Q: The target is a bacterial YgiT-type zinc finger protein: MPKKTKSSKPAACGSCGGTDLVRRITTYPVMLTGDLEGRQIDVGRVALHQCRACGHMMPTPAGQAKVDRLVERGIELFRDLGGPRPPAGA

The starting nanobody is: QVQLQESGGGLVQPGGSLRLSCAASGDVPSLYAVGWYRQSPGKQRELVATITTEDIKLHVYSVKGRFTISRENAKNAWYLQMNSLKPEDTGVYYCHALSFGGRHSWGQGTQVTVSS

Predicted complex (target, then binder):
Amino acid sequence: MPKKTKSSKPAACGSCGGTDLVRRITTYPVMLTGDLEGRQIDVGRVALHQCRACGHMMPTPAGQAKVDRLVERGIELFRDLGGPRPPAGA
Amino acid sequence: QVQLQESGGGLVQPGGSLRLSCAASGDVPSLYAVGWYRQSPGKQRELVATITTEDIKLHVYSVKGRFTISRENAKNAWYLQMNSLKPEDTGVYYCHALSFGGRHSWGQGTQVTVSS
């Protein structure tokens, strides 16, 4: 049974309005805010559309679900590893 | 149990590069996250970067674009490539590992000195 995959390609770049969009699988950086300001989580192998004119990245629905899940995991890890007190050595 | 051995530290001029290596031995399959902390004189040890067995890496933003963490699976080794080094990067760099069971392991540290 052939697998049908629907691509949710946006009509235009959400940042610049350009229409030259290319599908990529690449690293999606997320900059954290609030009590984790100054920290970054890179999520690998995210399916997205990238604007060739301005470089803006727009994850596909599947890509965004991966980003949401792994960012939540990374935030938890940052708080365990990078909080005001470093982890015990033992 | 896991043992961690760092190497690659040294003295370098501002703008220079170093690559730190962390070799792990023992129960390496139990490791979830491996990364680097640094301790500057008079300061507490702080997280620099870590990489997990999932598709995520964690960084402090102040090293963004200058430091890259990577893993070589076949060698049980992790690397921190440090480019465009600045005097504020000076400190002792420690390899750190977190197991799936919550155990923390530390290397002995390697000195990085960035000075003209």
């Amino acid at each position: 049974m052939p697998k049908k995959t629907k691509s949710s390609k946006p009509a235009a770049c959400g940042s610049c309005g350009g229409t030259d969009l290319v599908r990529r699988i690449t690293t999606y950086p997320v900059m954290l805010t609030g009590d984790l300001e100054g920290r970054q989580i890179d999520v690998g192998r995210v399916a997205l559309h990238q604007c060739r004119a301005c470089g803006h990245m727009m994850p596909t629905p599947a890509g965004q679900a991966k980003v949401d899940r792994l960012v939540e995991r990374g935030i938890e890890l940052f708080r365990d590893l990078g909080g005001p007190r470093p982890p015990a050595g033992a | 149990q896991v043992q961690l051995q760092e190497s690659g530290g040294g003295l370098v001029q501002p703008g220079g590069s170093l690559r730190l290596s962390c070799a792990a031995s023992g129960d390496v399959p139990s490791l979830y996250a491996v990364g680097w902390y640094r301790q500057s004189p008079g300061k507490q040890r702080e997280l620099v970067a870590t990489i997990t067995t999932e598709d995520i890496k964690l960084h402090v933003y102040s090293v963004k674009g200058r430091f890259t963490i990577s893993r070589e699976n076949a060698k049980n080794a992790w690397y921190l490539q440090m480019n465009s080094l600045k005097p504020e990067d000076t400190g002792v760099y420690y390899c750190h590992a977190l197991s799936f069971g919550g155990r923390h392991s530390w290397g002995q540290g390697t000195q990085v000195t960035v000075s003209s």

A: Every structure and binding outcome here is computed rather than measured.

Q: Is p.Thr52Gly worth making in the binder?

A: Probably not; binding is predicted to fall. Position 52, numbered sequentially along the chain, lies in CDR2 and only grazes target Leu77 with either residue. Binder Ala33 gains contact with Leu77, but Ile56 loses target Val43 and Trp106 loses target Pro87. Glycine may loosen the loop.

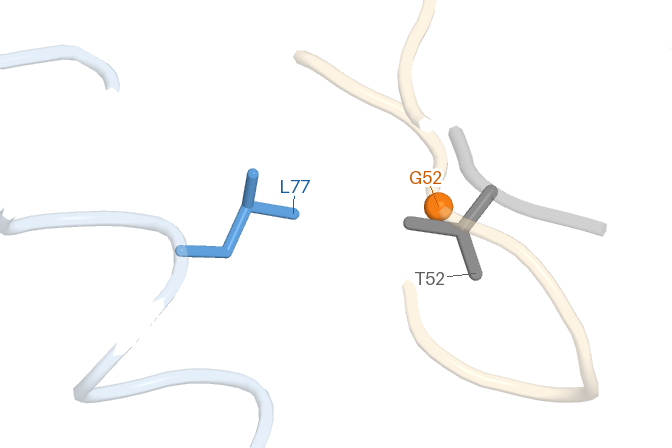
Position 52 in p.Thr52Gly beside target Leu77, with the old side chain gray, the new orange and target residues blue. These views use one predicted model apiece and draw its polar contacts as dashes; the discussion ignores those that don't recur across predictions.

Q: What's the binding outcome of p.Ile56Leu?

A: A predicted improvement, making this the current lead. In CDR2, isoleucine touches target Ile41, Val43 and Leu70, whereas leucine lies along the target helix at Leu70, Arg73 and Gly74. Branching farther from the backbone may suit that surface better.

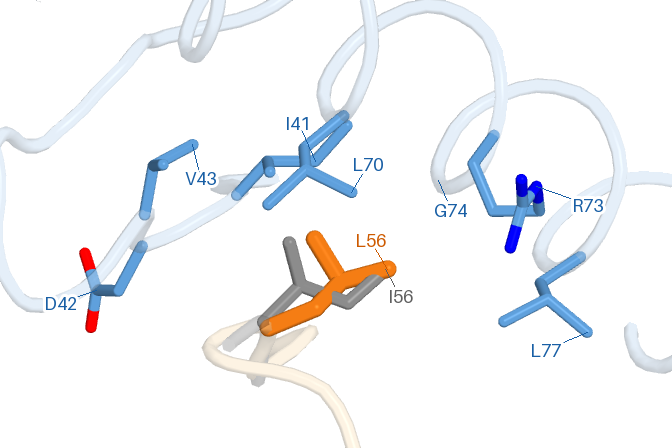
Substitution p.Ile56Leu with target Ile41, Val43, Leu70, Arg73 and Gly74.

Q: Summarise the binding consequence of p.His59Leu.

A: Enhanced binding is predicted, and the substitution is kept. This CDR2 position retains its backbone hydrogen bond to target Gln40, and leucine also rests against that residue, plausibly adding nonpolar contact along the strand.

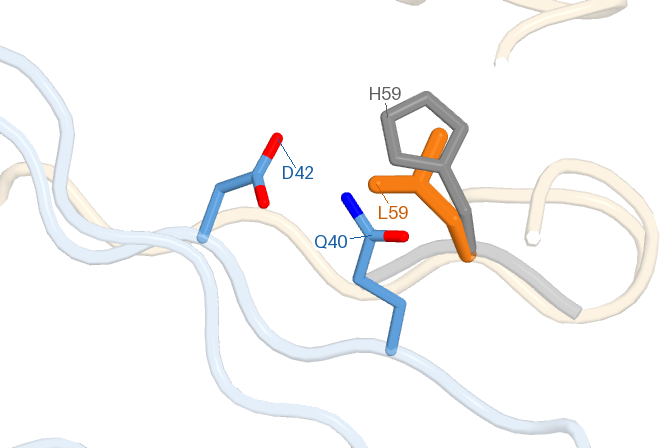
Substitution p.His59Leu with target Gln40 and Asp42.

Q: Is p.Leu58Thr a stronger binder than the current lead?

A: No, it is predicted to be much weaker. Leu58 in CDR2 reaches target Leu77 and Phe78; threonine keeps only Phe78, and binder Thr50 loses target Leu81. A shorter, more polar side chain probably covers this hydrophobic patch poorly.

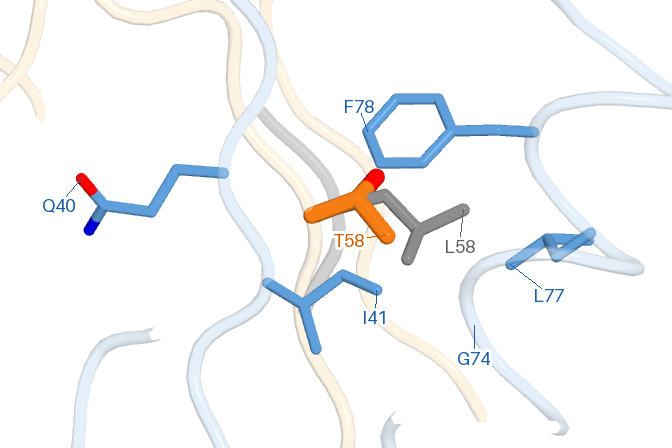
Substitution p.Leu58Thr with target Ile41, Leu77 and Phe78.

Q: Would p.Leu56Ala be worthwhile?

A: Probably not; a large drop in binding is predicted. Leucine's contacts with target Leu70, Arg73 and Gly74 give way to faint ones with Ile41, Asp42 and Leu70. A methyl group seems too small for the space.

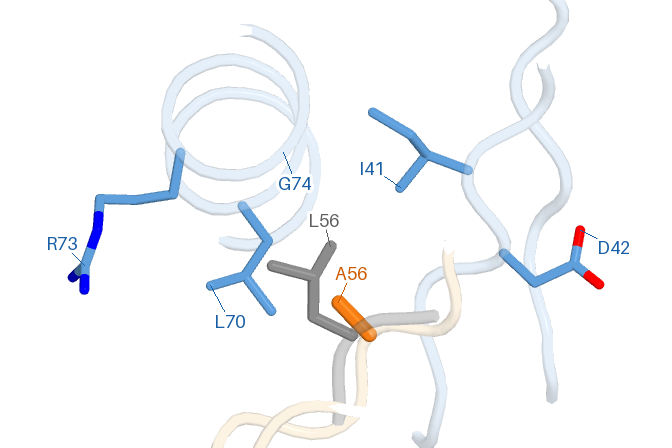
Substitution p.Leu56Ala with target Ile41, Asp42, Leu70, Arg73 and Gly74.

Q: What happens to binding with p.Leu56Asp + p.His104Leu?

A: A large predicted reduction. Leu56 normally meets the target helix, while His104 in CDR3 brushes target Leu81, Pro87 and Ala88. The variant cannot be placed reliably, so its contacts are unknown. Burying a charge near Leu70 could be costly, but neither substitution is tested alone.

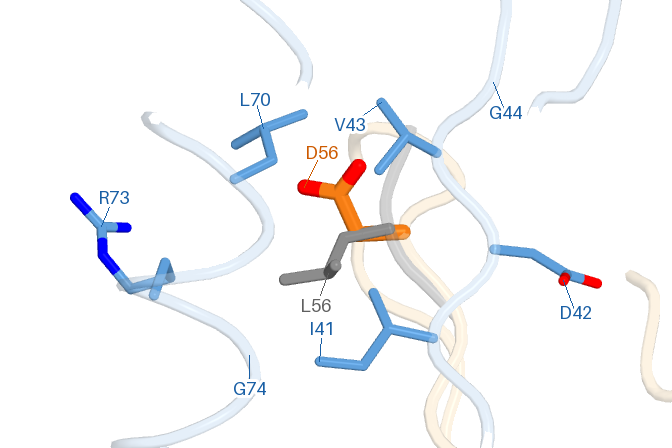
Substitution p.Leu56Asp, overlaid on the earlier design's pose, with target Ile41, Val43, Leu70 and Arg73.

Q: Summarise the effect of p.Pro29Ser.

A: Essentially unaltered binding is predicted, so the current lead stays. Neither proline nor serine at this CDR1 position makes lasting contact with the target.

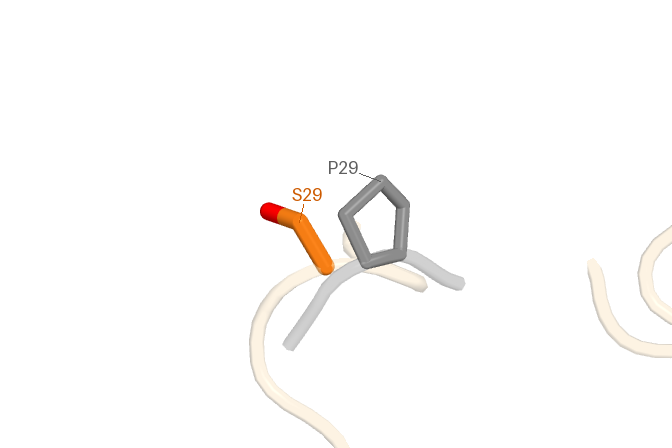
Substitution p.Pro29Ser, with no target residue near enough to draw.

Q: Does p.Leu56Gln bind more strongly than the current lead?

A: No, the prediction is weaker binding. Glutamine still touches target Leu70 and hydrogen-bonds to its backbone, but gives up Arg73 and Gly74. The polar bond apparently cannot replace leucine's nonpolar fit.

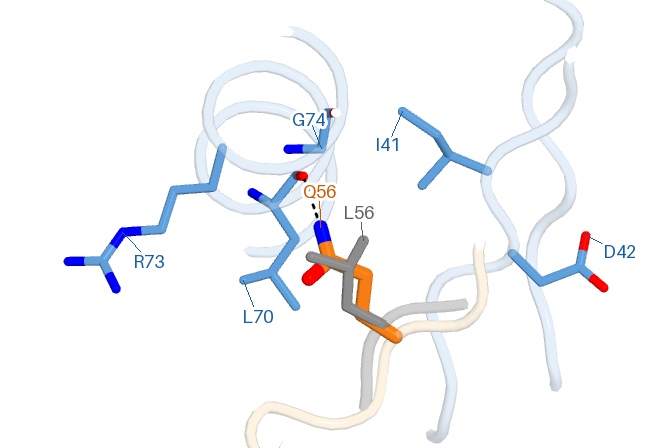
Substitution p.Leu56Gln with target Leu70, Arg73 and Gly74.

Q: Is p.Thr50Tyr worth it?

A: Not for binding; little change is expected, and threonine stays. Both side chains at this CDR2 position lean on target Leu81. The ring seems to fit, but finds no additional partner.

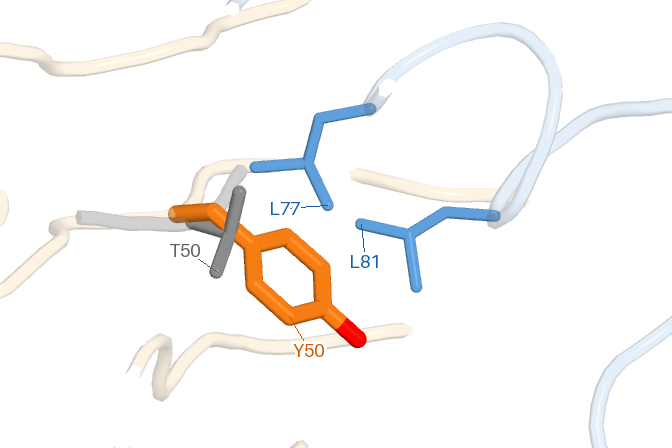
Substitution p.Thr50Tyr with target Leu77 and Leu81.

Q: What's the outcome of p.Leu59Lys + p.Leu98Val?

A: A large reduction in predicted binding. Lys59 keeps the backbone bond to target Gln40 but trades leucine's packing there for a salt bridge with target Asp42. In CDR3, Leu98 skims target Leu77 and Leu81, and valine only Leu81. Lost nonpolar contact may outweigh the salt bridge, though either substitution could be responsible.

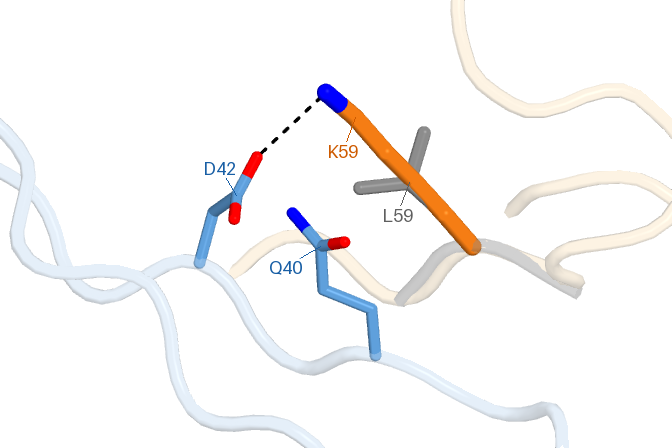
Substitution p.Leu59Lys with target Gln40 and Asp42.

Q: Summarise the consequence of p.Pro29Ser + p.Thr52Lys.

A: Enhanced binding is predicted, and both enter the current lead. Ser29 makes no steady target contact, and Lys52, like threonine, only grazes target Leu77. Since p.Pro29Ser alone is neutral, the gain probably comes from lysine or the combination. Binder Ala33 gains target Leu77 and binder Lys64 gains target Gln40, but both contacts also appear in poorer variants, leaving the gain unexplained.

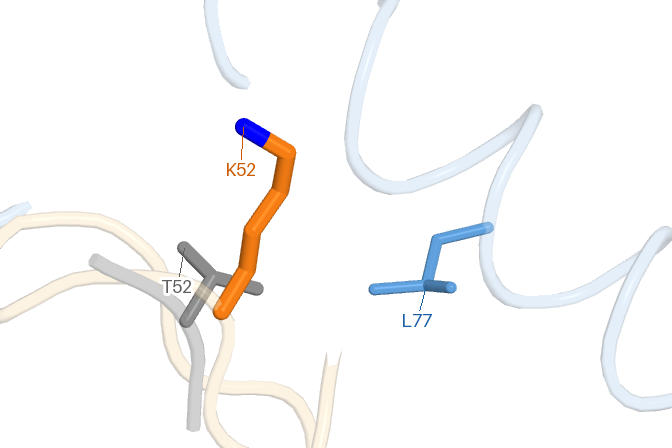
Substitution p.Thr52Lys beside target Leu77.

Q: Is p.Asp55Gly a stronger binder than the current lead?

A: No, far weaker by prediction. Asp55 in CDR2 nestles against target Gly44, Arg45 and Lys66, forming salt bridges with the latter two. Glycine retains only the backbone bond to Gly44, and binder Leu59 loses its packing against target Gln40. This positively charged spot appears to need an acidic partner.

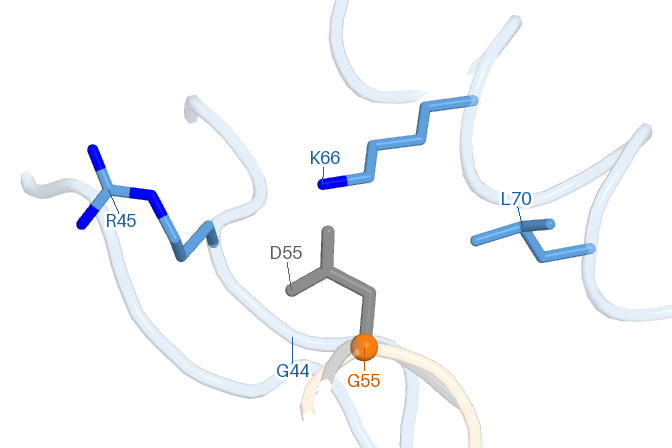
Substitution p.Asp55Gly with target Gly44, Arg45 and Lys66.

Q: Is p.Lys57Asn worth making?

A: Probably not; binding is predicted to fall sharply. Both residues at this CDR2 position form the same backbone hydrogen bond with target Asp42, so the contacts don't explain it. Lysine might better support a strand conformation or offer longer-range attraction to the aspartate.

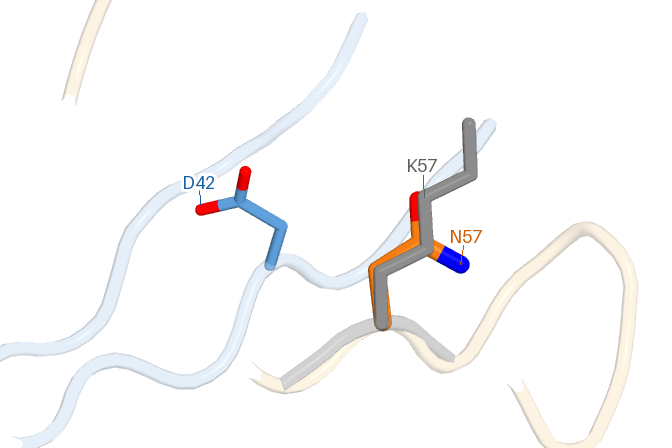
Substitution p.Lys57Asn beside target Asp42.

Q: What's the binding outcome of p.Leu56Val?

A: A predicted reduction. Valine keeps target Leu70 but loses Arg73 and Gly74, suggesting that hydrophobicity needs enough reach. Binder Tyr37 also loses its hydrogen bond to the backbone of target Leu81, and binder Asp55 its packing against target Arg45.

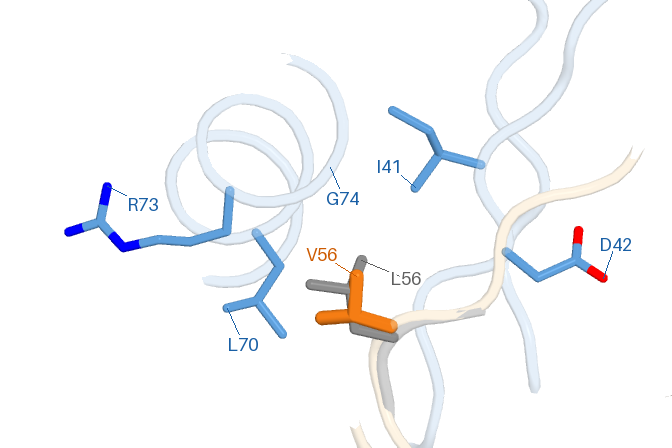
Substitution p.Leu56Val with target Leu70, Arg73 and Gly74.

Q: Summarise the consequence of p.Leu56Trp.

A: Greatly reduced binding is predicted. Tryptophan keeps leucine's partners, reaches target Leu77 and hydrogen-bonds to the backbone of target Leu70. However, binder Ala33 loses Leu77 and binder Leu59 no longer rests against target Gln40. The bulky ring may displace the surrounding interface.

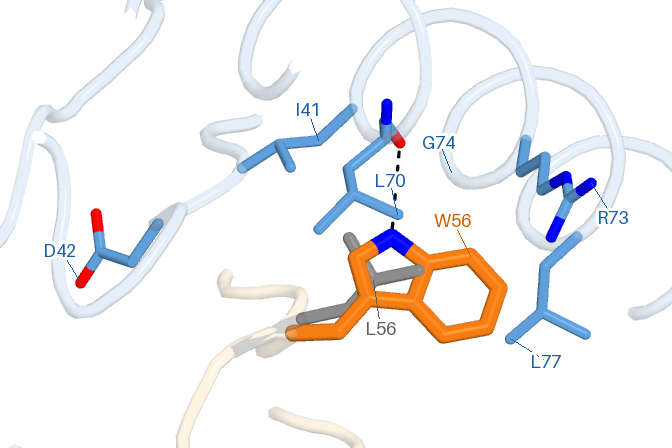
Substitution p.Leu56Trp with target Leu70, Arg73, Gly74 and Leu77.

Q: Does p.Thr50Arg + p.Leu58Gln bind more strongly than the current lead?

A: No, it is predicted to be much weaker. In the current lead, Thr50 touches target Leu81 and Leu58 sits against target Ile41, Leu77 and Phe78. No dependable arrangement emerges for the variant. Charged and polar groups probably suit this hydrophobic surface badly, though their effects cannot be separated.

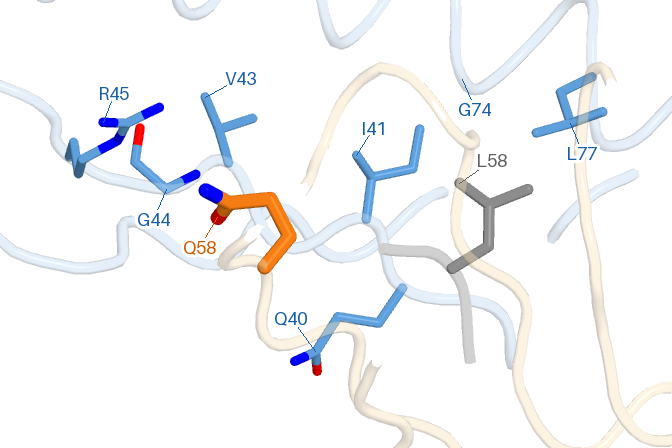
Substitution p.Leu58Gln, overlaid on the earlier design's pose, with target Ile41, Gly74 and Leu77.

Q: Which design is best overall?

A: The one carrying p.Pro29Ser + p.Thr52Lys + p.Ile56Leu + p.His59Leu, with a confidently modelled interface and much better predicted binding than the start: QVQLQESGGGLVQPGGSLRLSCAASGDVSSLYAVGWYRQSPGKQRELVATIKTEDLKLLVYSVKGRFTISRENAKNAWYLQMNSLKPEDTGVYYCHALSFGGRHSWGQGTQVTVSS

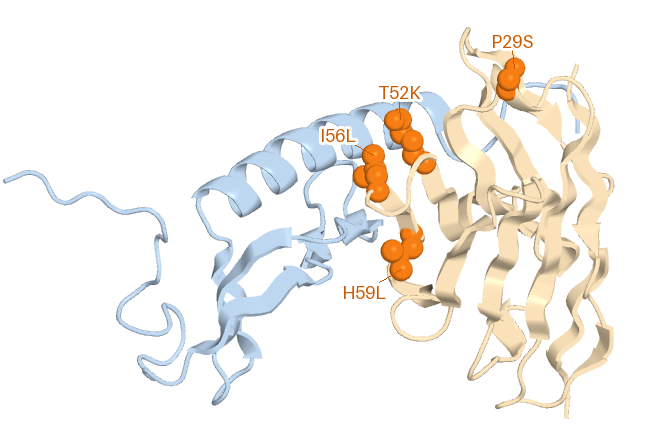
The final complex, with the target pale blue, the binder pale orange and side chains that differ from the start as orange spheres.

Q: What does this target want from a binder?

A: The predictions favor a CDR2 whose backbone at 55, 57 and 59 pairs with target Gly44, Asp42 and Gln40. On that stretch they favor aspartate at 55 facing target Arg45 and Lys66, lysine at 57, and leucines at 56, 58 and 59. Leu56 fits against target Leu70, Arg73 and Gly74, Leu58 covers target Ile41, Leu77 and Phe78, and Leu59 rests on target Gln40. Binder position 50 accepts threonine or tyrosine against target Leu81, and lysine at 52 is favored alongside Ser29, for unclear reasons.

They disfavor glycine at 52 or 55, asparagine at 57, a shorter polar residue at 58, and smaller, bulkier, polar or beta-branched residues at 56. An added hydrogen bond or salt bridge does not rescue predicted binding in these trials when leucine's fit is lost.